Student: The target is RNase P component 4: MPERSRNKPEWQIRIAKERIDILFSEAVKTKDTHLRKRYMRLAKKIGMRYNVRLGEKKRLFCSHCFHYFGAEAKRRLKNGKIVIACPGCKRIARQVYK

The starting binder is a nanobody, numbered sequentially: QVQLVESGGGLVQAGGSLRLSCTASGRTSSIKEMAWFRQAPGKERDRVSAILTLFDDTWYHDSVKGRFTISRDNAKNTVYLQMNSLKPEDTAVYYCAAKRSLRVDDEEDYDYWGQGTQVTVSS

Predicted starting complex, target first:
């Protein structure tokens, strides 16, 4: 059976989680849209490399163009899902309402 | 459950300042967002400001941007609304609200509400 990213040392996973949190915190601080997208892309790459799930953090960016969806994002409930018109790529993001 | 208690309301002259506090108790770890709403007599209740608990990202209604600041003290489970340069139009009952779901702006999606605190701005 092929091996997948199993057995990452706990210290690597801990650092990956810390780096992801830092990227989201920095995205909140800046108003530079390009920088925010770069931080979201990097956070996803780190999560994939170290098998760290983003969880609720996935709700904070567009899955297509990585535009940051902060507290300023306009969210609507429609047919049991959260609907966001992405300001970056204009696609409609749909997220499961928990 | 979660209980929310507001304080800090009162009477102030136009141009003055007030700081509202909202302290949460109970199962507060489930809260993903806290917000301030206000309702003037005869009007609908409107969302004034919000703060996401995950990274303290904030939102402000255009009518209060630059005058109001929302902040959070996680150790005290308390959210503050610093209201500066107050206008008579800011007169309302201010409500603290919280929700367990990240993402919805409508008041129907807030799970917990405080009792409200009156803010009156005289001209």

Where do they meet?

Tutor: The binder's CDR2 lies against target helices and the loop around Ala71, while CDR3 reaches a basic stretch around Arg75. All structures and outcomes here are model predictions, untested by experiment.

Student: The first round is Leu52Pro + Asp105Thr. Binder Leu52 rests on target Ala71, and Asp105 grazes Ala73, Lys74 and Arg75. Does the variant bind less well?

Tutor: Yes, far less well by prediction, with no reliable pose. Proline may distort CDR2, but neither mutation is isolated.

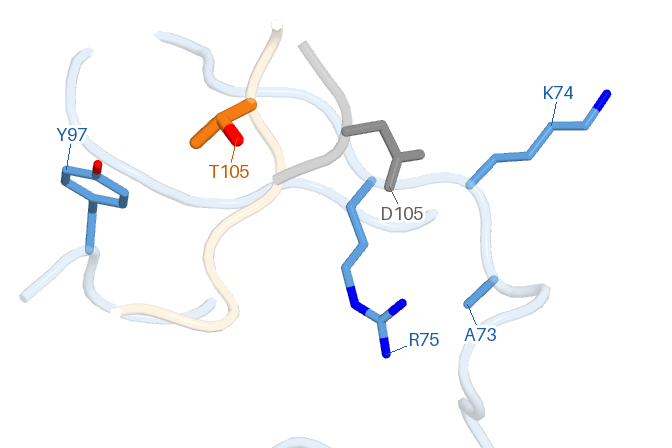
Asp105Thr on the parent's pose near target Lys74 and Arg75, with the old side chain gray, the new orange and the target blue. Each close-up shows one of several predicted models, with close polar atoms joined by dashes; the text follows the consensus of the predictions, so the two can differ.

Student: Imagine Glu33Gly + Arg103Phe. Glu33 has no steady contact, while Arg103 lies against target Arg75 and Ile82. How would affinity compare?

Tutor: Predicted affinity is much lower. No convincing pose emerges to show why.

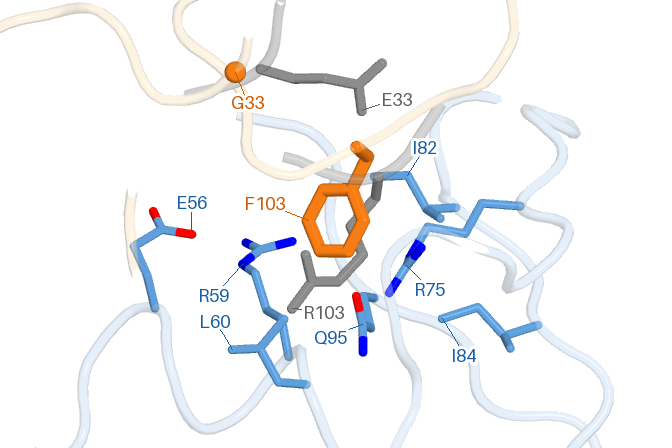
Glu33Gly + Arg103Phe, with target Arg59, Arg75 and Ile82.

Student: What happens with Asp105Asn + Asp109Gly? Both aspartates only brush the target, Asp109 at Tyr97.

Tutor: Modelled binding stays put, so the parent sequence stands. Asn105 hydrogen-bonds to the target's Ala73 backbone and Gly109 makes no lasting contact. Neither charge seems essential.

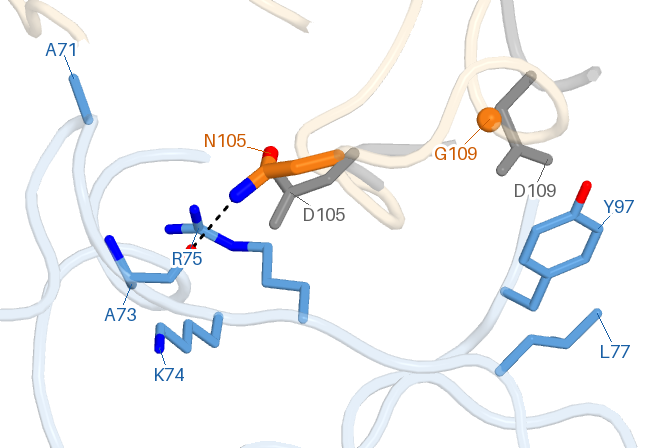
Asp105Asn + Asp109Gly, with target Ala73 and Tyr97.

Student: What's the verdict on Asp57Phe + Trp59Ile? Asp57 touches target Val28, Gly70 and Ala71, hydrogen-bonding to Tyr68 and the Ala71 backbone. Trp59 covers Ala71 and Glu72.

Tutor: Strongly unfavourable in the model, which cannot place the binder confidently. Phenylalanine cannot make those hydrogen bonds and isoleucine offers less surface; either could matter.

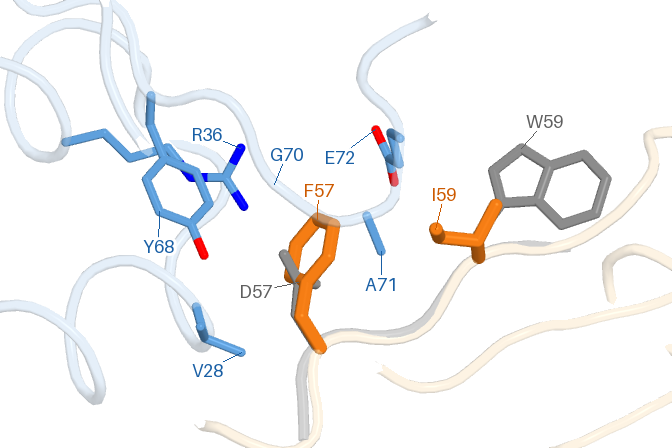
Asp57Phe + Trp59Ile on the parent's pose, with target Tyr68, Ala71 and Glu72.

Student: Does Ser101Leu + Arg103Trp strengthen binding? Ser101 skims target Tyr97, and Arg103 sits by Arg75 and Ile82.

Tutor: No, predicted binding weakens and the pose is uncertain. Both aromatics at 103 fare poorly, though each has an accompanying mutation.

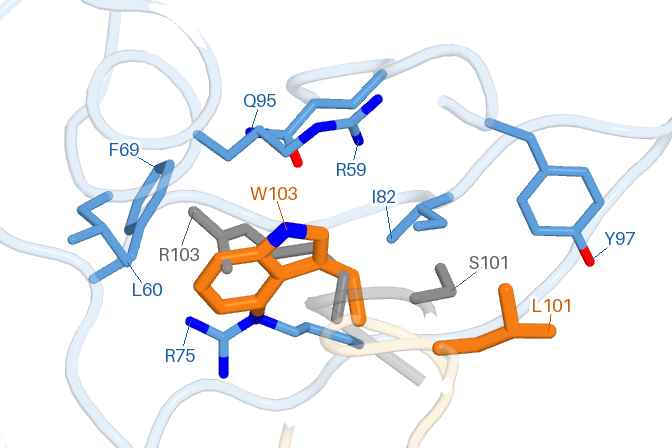
Ser101Leu + Arg103Trp, with target Arg75, Ile82 and Tyr97.

Student: Is Arg103Lys + Asp105Glu deleterious? Both original residues sit by target Arg75.

Tutor: No, it is predicted to be neutral, and is not kept. The pose shifts: Lys103 meets target Arg59, Glu105 grazes Arg94 and Val96, and binder Asp57 leaves Ala71. New contacts, including binder Leu54 on Leu60, may offset the losses.

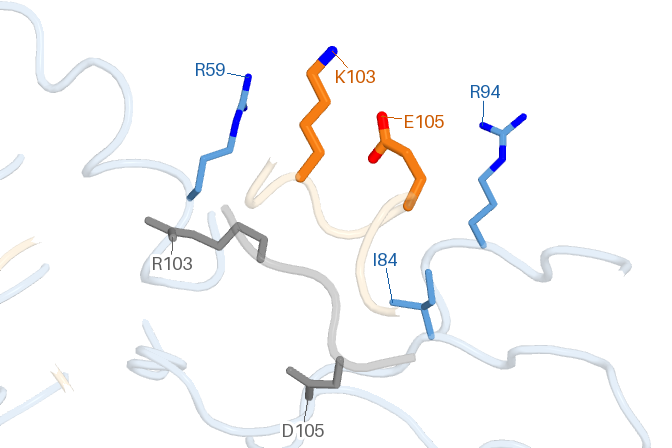
Arg103Lys + Asp105Glu, with the old binder laid onto the new pose near target Arg59 and Arg94.

Student: Binder Phe55 nestles against target Asp21, Phe24, Ser25 and Lys57. Does Phe55Leu bind less well?

Tutor: Yes, far less well in the prediction, with no trustworthy pose. Leucine is hydrophobic too, so this patch probably needs the ring's size and flat shape.

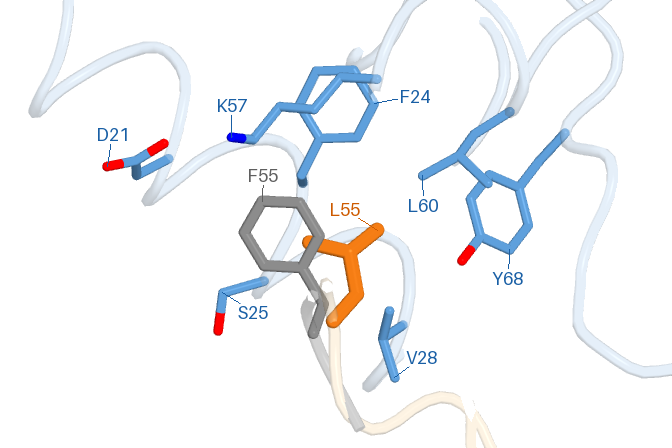
Phe55Leu, with target Asp21, Phe24, Ser25 and Lys57.

Student: Imagine only Asp105Arg, at the edge of target Lys74 and Arg75. How would affinity compare?

Tutor: Computed affinity is lower, and the pose is unsettled. The basic neighbours plausibly repel an added positive charge.

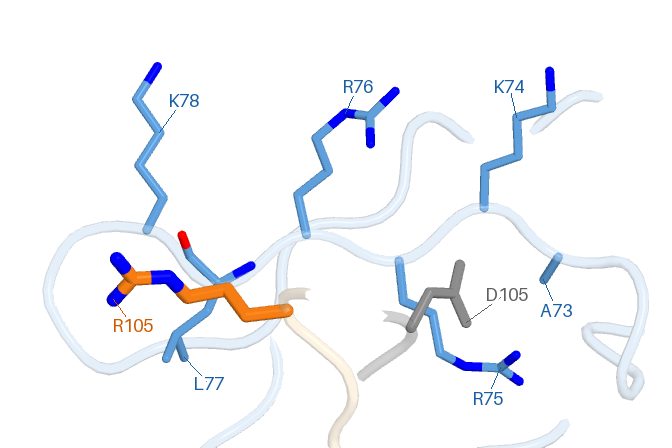
Asp105Arg on the parent's pose, with target Lys74, Arg75 and Arg76.

Student: What happens with Phe55Tyr + Asp57Tyr, changing the ring on target Phe24 and the hydrogen-bond partner of Tyr68?

Tutor: Predicted binding drops sharply, leaving no dependable pose. The extra hydroxyl at 55 or the bulk at 57 may not fit.

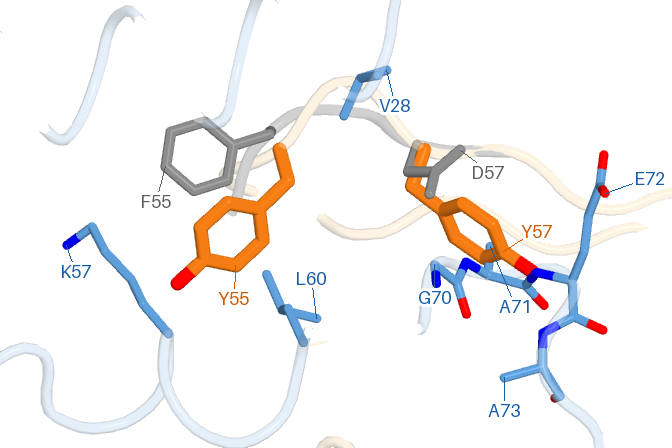
Phe55Tyr + Asp57Tyr on the parent's pose, with target Val28, Lys57 and Ala71.

Student: And the verdict on Phe55Ser + Arg103Lys, at the contacts with target Phe24 and Arg75 respectively?

Tutor: Unfavourable, with weaker modelled binding and no clear pose. Given the leucine result, losing the ring is the likelier cause.

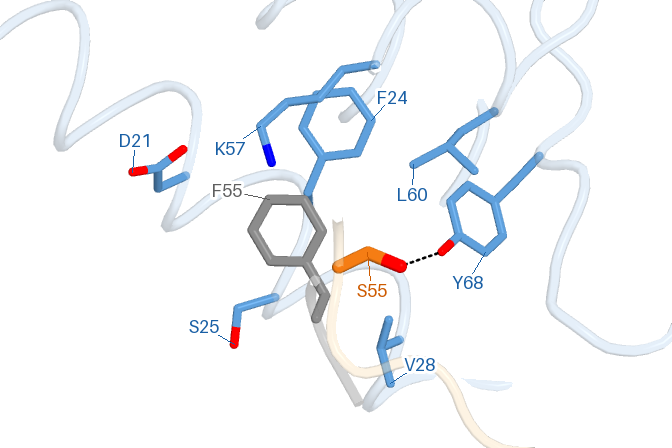
Phe55Ser, with target Phe24, Ser25 and Lys57.

Student: Lys99, in CDR3, has no steady target contact. Does Lys99Ser strengthen binding?

Tutor: Yes, by prediction, and it joins the parent sequence. Ser99 makes no steady contact either, and binder Arg103 loses Ile82, so contacts don't explain the gain. Less positive charge may suit this basic target, or the loop may settle differently.

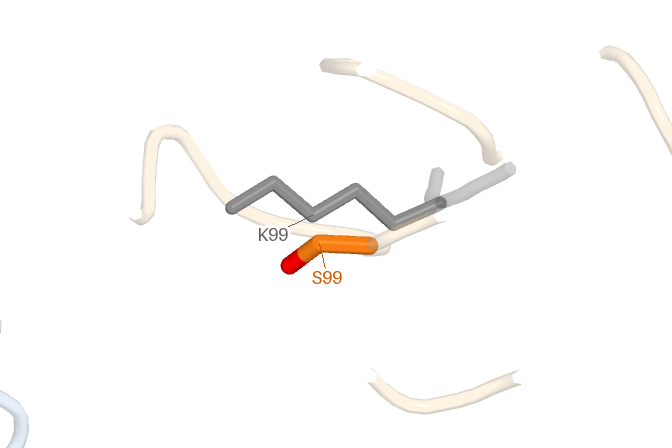
Lys99Ser, with no target residue close enough to draw.

Student: Is Asp57Met + Leu102Asp deleterious? Asp57 still hydrogen-bonds to target Tyr68 and Ala71, and Leu102 leans on Arg59 and Arg75.

Tutor: Yes, severely in the model, with no credible pose. Methionine forfeits those bonds, while aspartate, despite its complementary charge, may pack poorly along the arginines. Their shares are unknown.

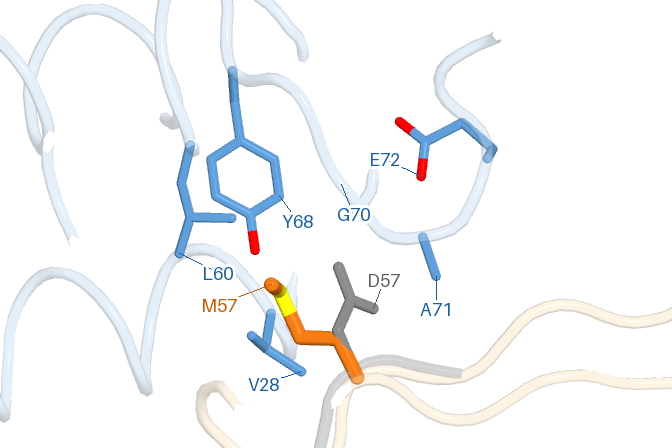
Asp57Met on the parent's pose, with target Val28, Tyr68 and Ala71.

Student: Asp105 now brushes target Lys74, Arg75 and Arg76. Does Asp105Glu alone bind less well?

Tutor: No, about as well by prediction, so the parent sequence stays. The longer side chain forms a salt bridge with Arg76, but such pairs may gain little when exposed to water.

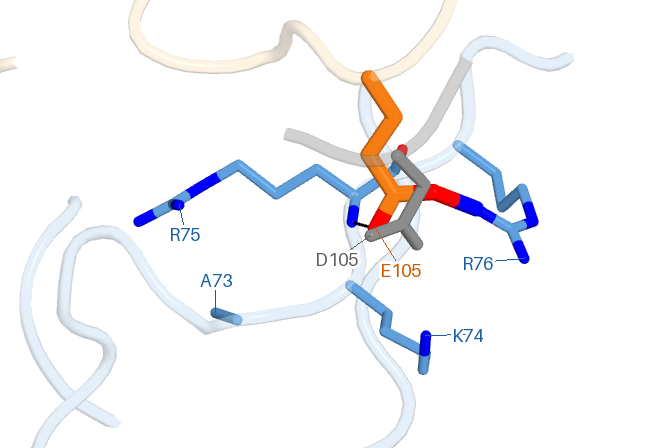
Asp105Glu, with target Lys74, Arg75 and Arg76.

Student: Imagine Phe55Met + Ser101Arg. Phe55 contacts target Asp21, Phe24 and Lys57, and Ser101 now rests on Tyr97. How would affinity compare?

Tutor: It is predicted to be lower. Met55 keeps Phe24 but trades Asp21 and Lys57 for Val28 and Leu60, while Arg101 hydrogen-bonds to Tyr97. The missing ring or the added charge may outweigh that bond.

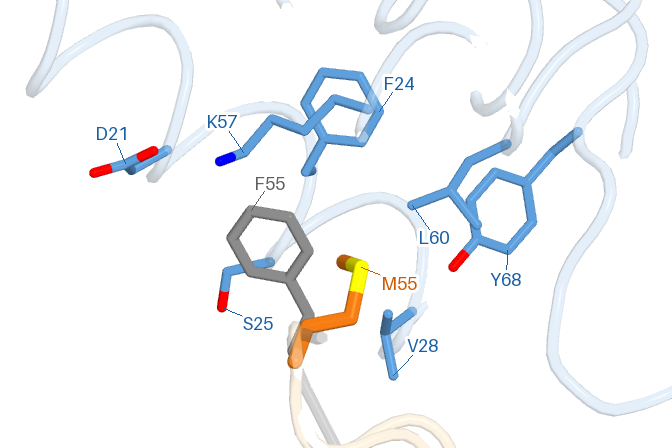
Phe55Met, with target Phe24, Val28 and Leu60.

Student: What happens with Glu33Phe + Asp106Gln? Neither original residue holds a steady contact.

Tutor: Predicted binding increases greatly, and both enter the parent sequence. Phe33 settles on target Ala71, while Gln106 makes no stable contact. Binder Leu52 moves from Ala71 to Leu60, Trp59 leaves Ala71, and Ser101 hydrogen-bonds to the Tyr97 backbone. New hydrophobic packing is a plausible cause, but neither mutation appears alone.

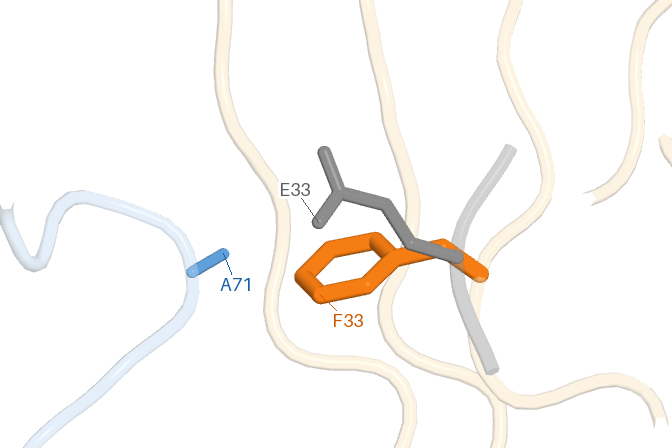
Glu33Phe, with target Ala71.

Student: What's the verdict on Phe55Asn + Leu102His? Phe55 touches target Asp21, Phe24, Lys57 and Leu60; Leu102 spans Arg59 and Arg75.

Tutor: Unfavourable, with much weaker predicted binding. Asn55 hydrogen-bonds to Tyr68 and the Phe24 backbone but packs against only Phe24. His102 keeps only Arg59, and binder Ser101 and Arg103 lose their hydrogen bonds to the target backbone. The new polar bonds apparently cannot replace what is lost.

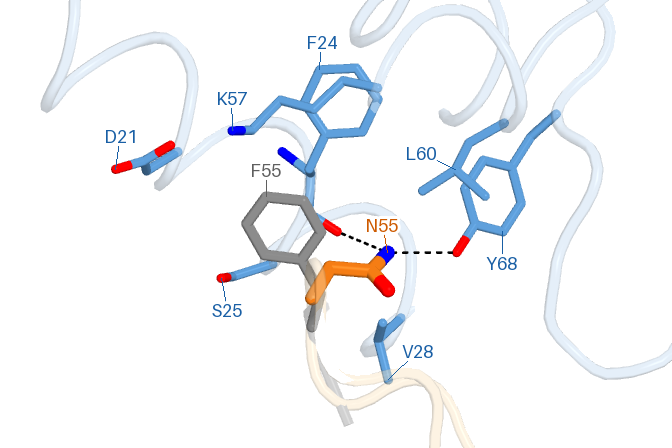
Phe55Asn, with target Phe24 and Tyr68.

Student: Does Arg103Lys + Asp105Glu strengthen binding in this parent sequence? Arg103 now hydrogen-bonds to the target's Arg75 backbone and contacts Arg75, Leu77, Ile82 and Tyr97. Asp105 just reaches Arg75.

Tutor: Yes, predicted binding strengthens, and both are kept. Lys103 lies along Arg75, Arg76 and Ile82, while Glu105 touches Lys74 and takes over the backbone hydrogen bond. Binder Trp59 regains Ala71. The same pair is neutral earlier, so its benefit probably depends on the intervening mutations.

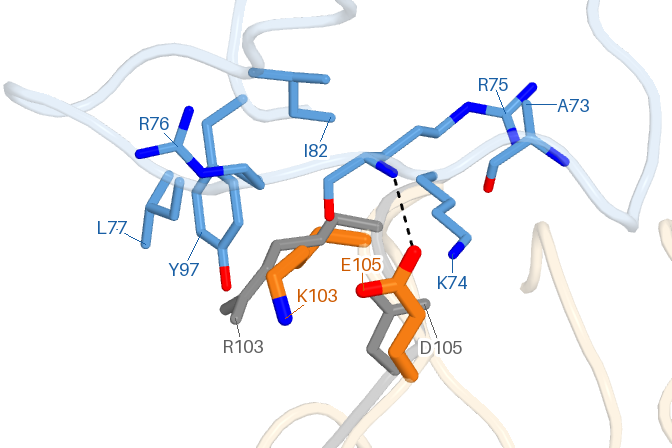
Arg103Lys + Asp105Glu, with target Lys74, Arg75, Arg76 and Ile82.

Student: Which design is best overall?

Tutor: This last one, carrying Glu33Phe + Lys99Ser + Arg103Lys + Asp105Glu + Asp106Gln. Its modelled interface is confident, and it is predicted to bind far better than the start: QVQLVESGGGLVQAGGSLRLSCTASGRTSSIKFMAWFRQAPGKERDRVSAILTLFDDTWYHDSVKGRFTISRDNAKNTVYLQMNSLKPEDTAVYYCAASRSLKVEQEEDYDYWGQGTQVTVSS

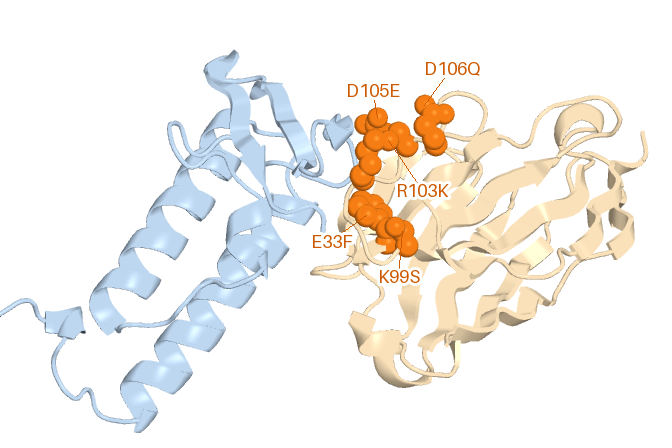
The final complex, with the target pale blue, the binder pale orange and the mutated side chains as orange spheres.

Student: So what does this target want from a binder?

Tutor: The predictions favour phenylalanine at binder position 55, against target Asp21, Phe24 and Lys57, and aspartate at 57, hydrogen-bonding to Tyr68 and the Ala71 backbone. Aromatic rings at 33 and 59 cover Ala71. In CDR3, they favour serine at 101 beside Tyr97, leucine at 102 across Arg59 and Arg75, and lysine at 103 paired with glutamate at 105 along the basic stretch. Serine is preferred to lysine at 99, even without a contact.

They argue against replacing Phe55 or putting arginine at 105. Proline at 52, bulky replacements at 57, polar residues at 102 and aromatics at 103 also look unpromising, though that evidence comes only from paired mutations.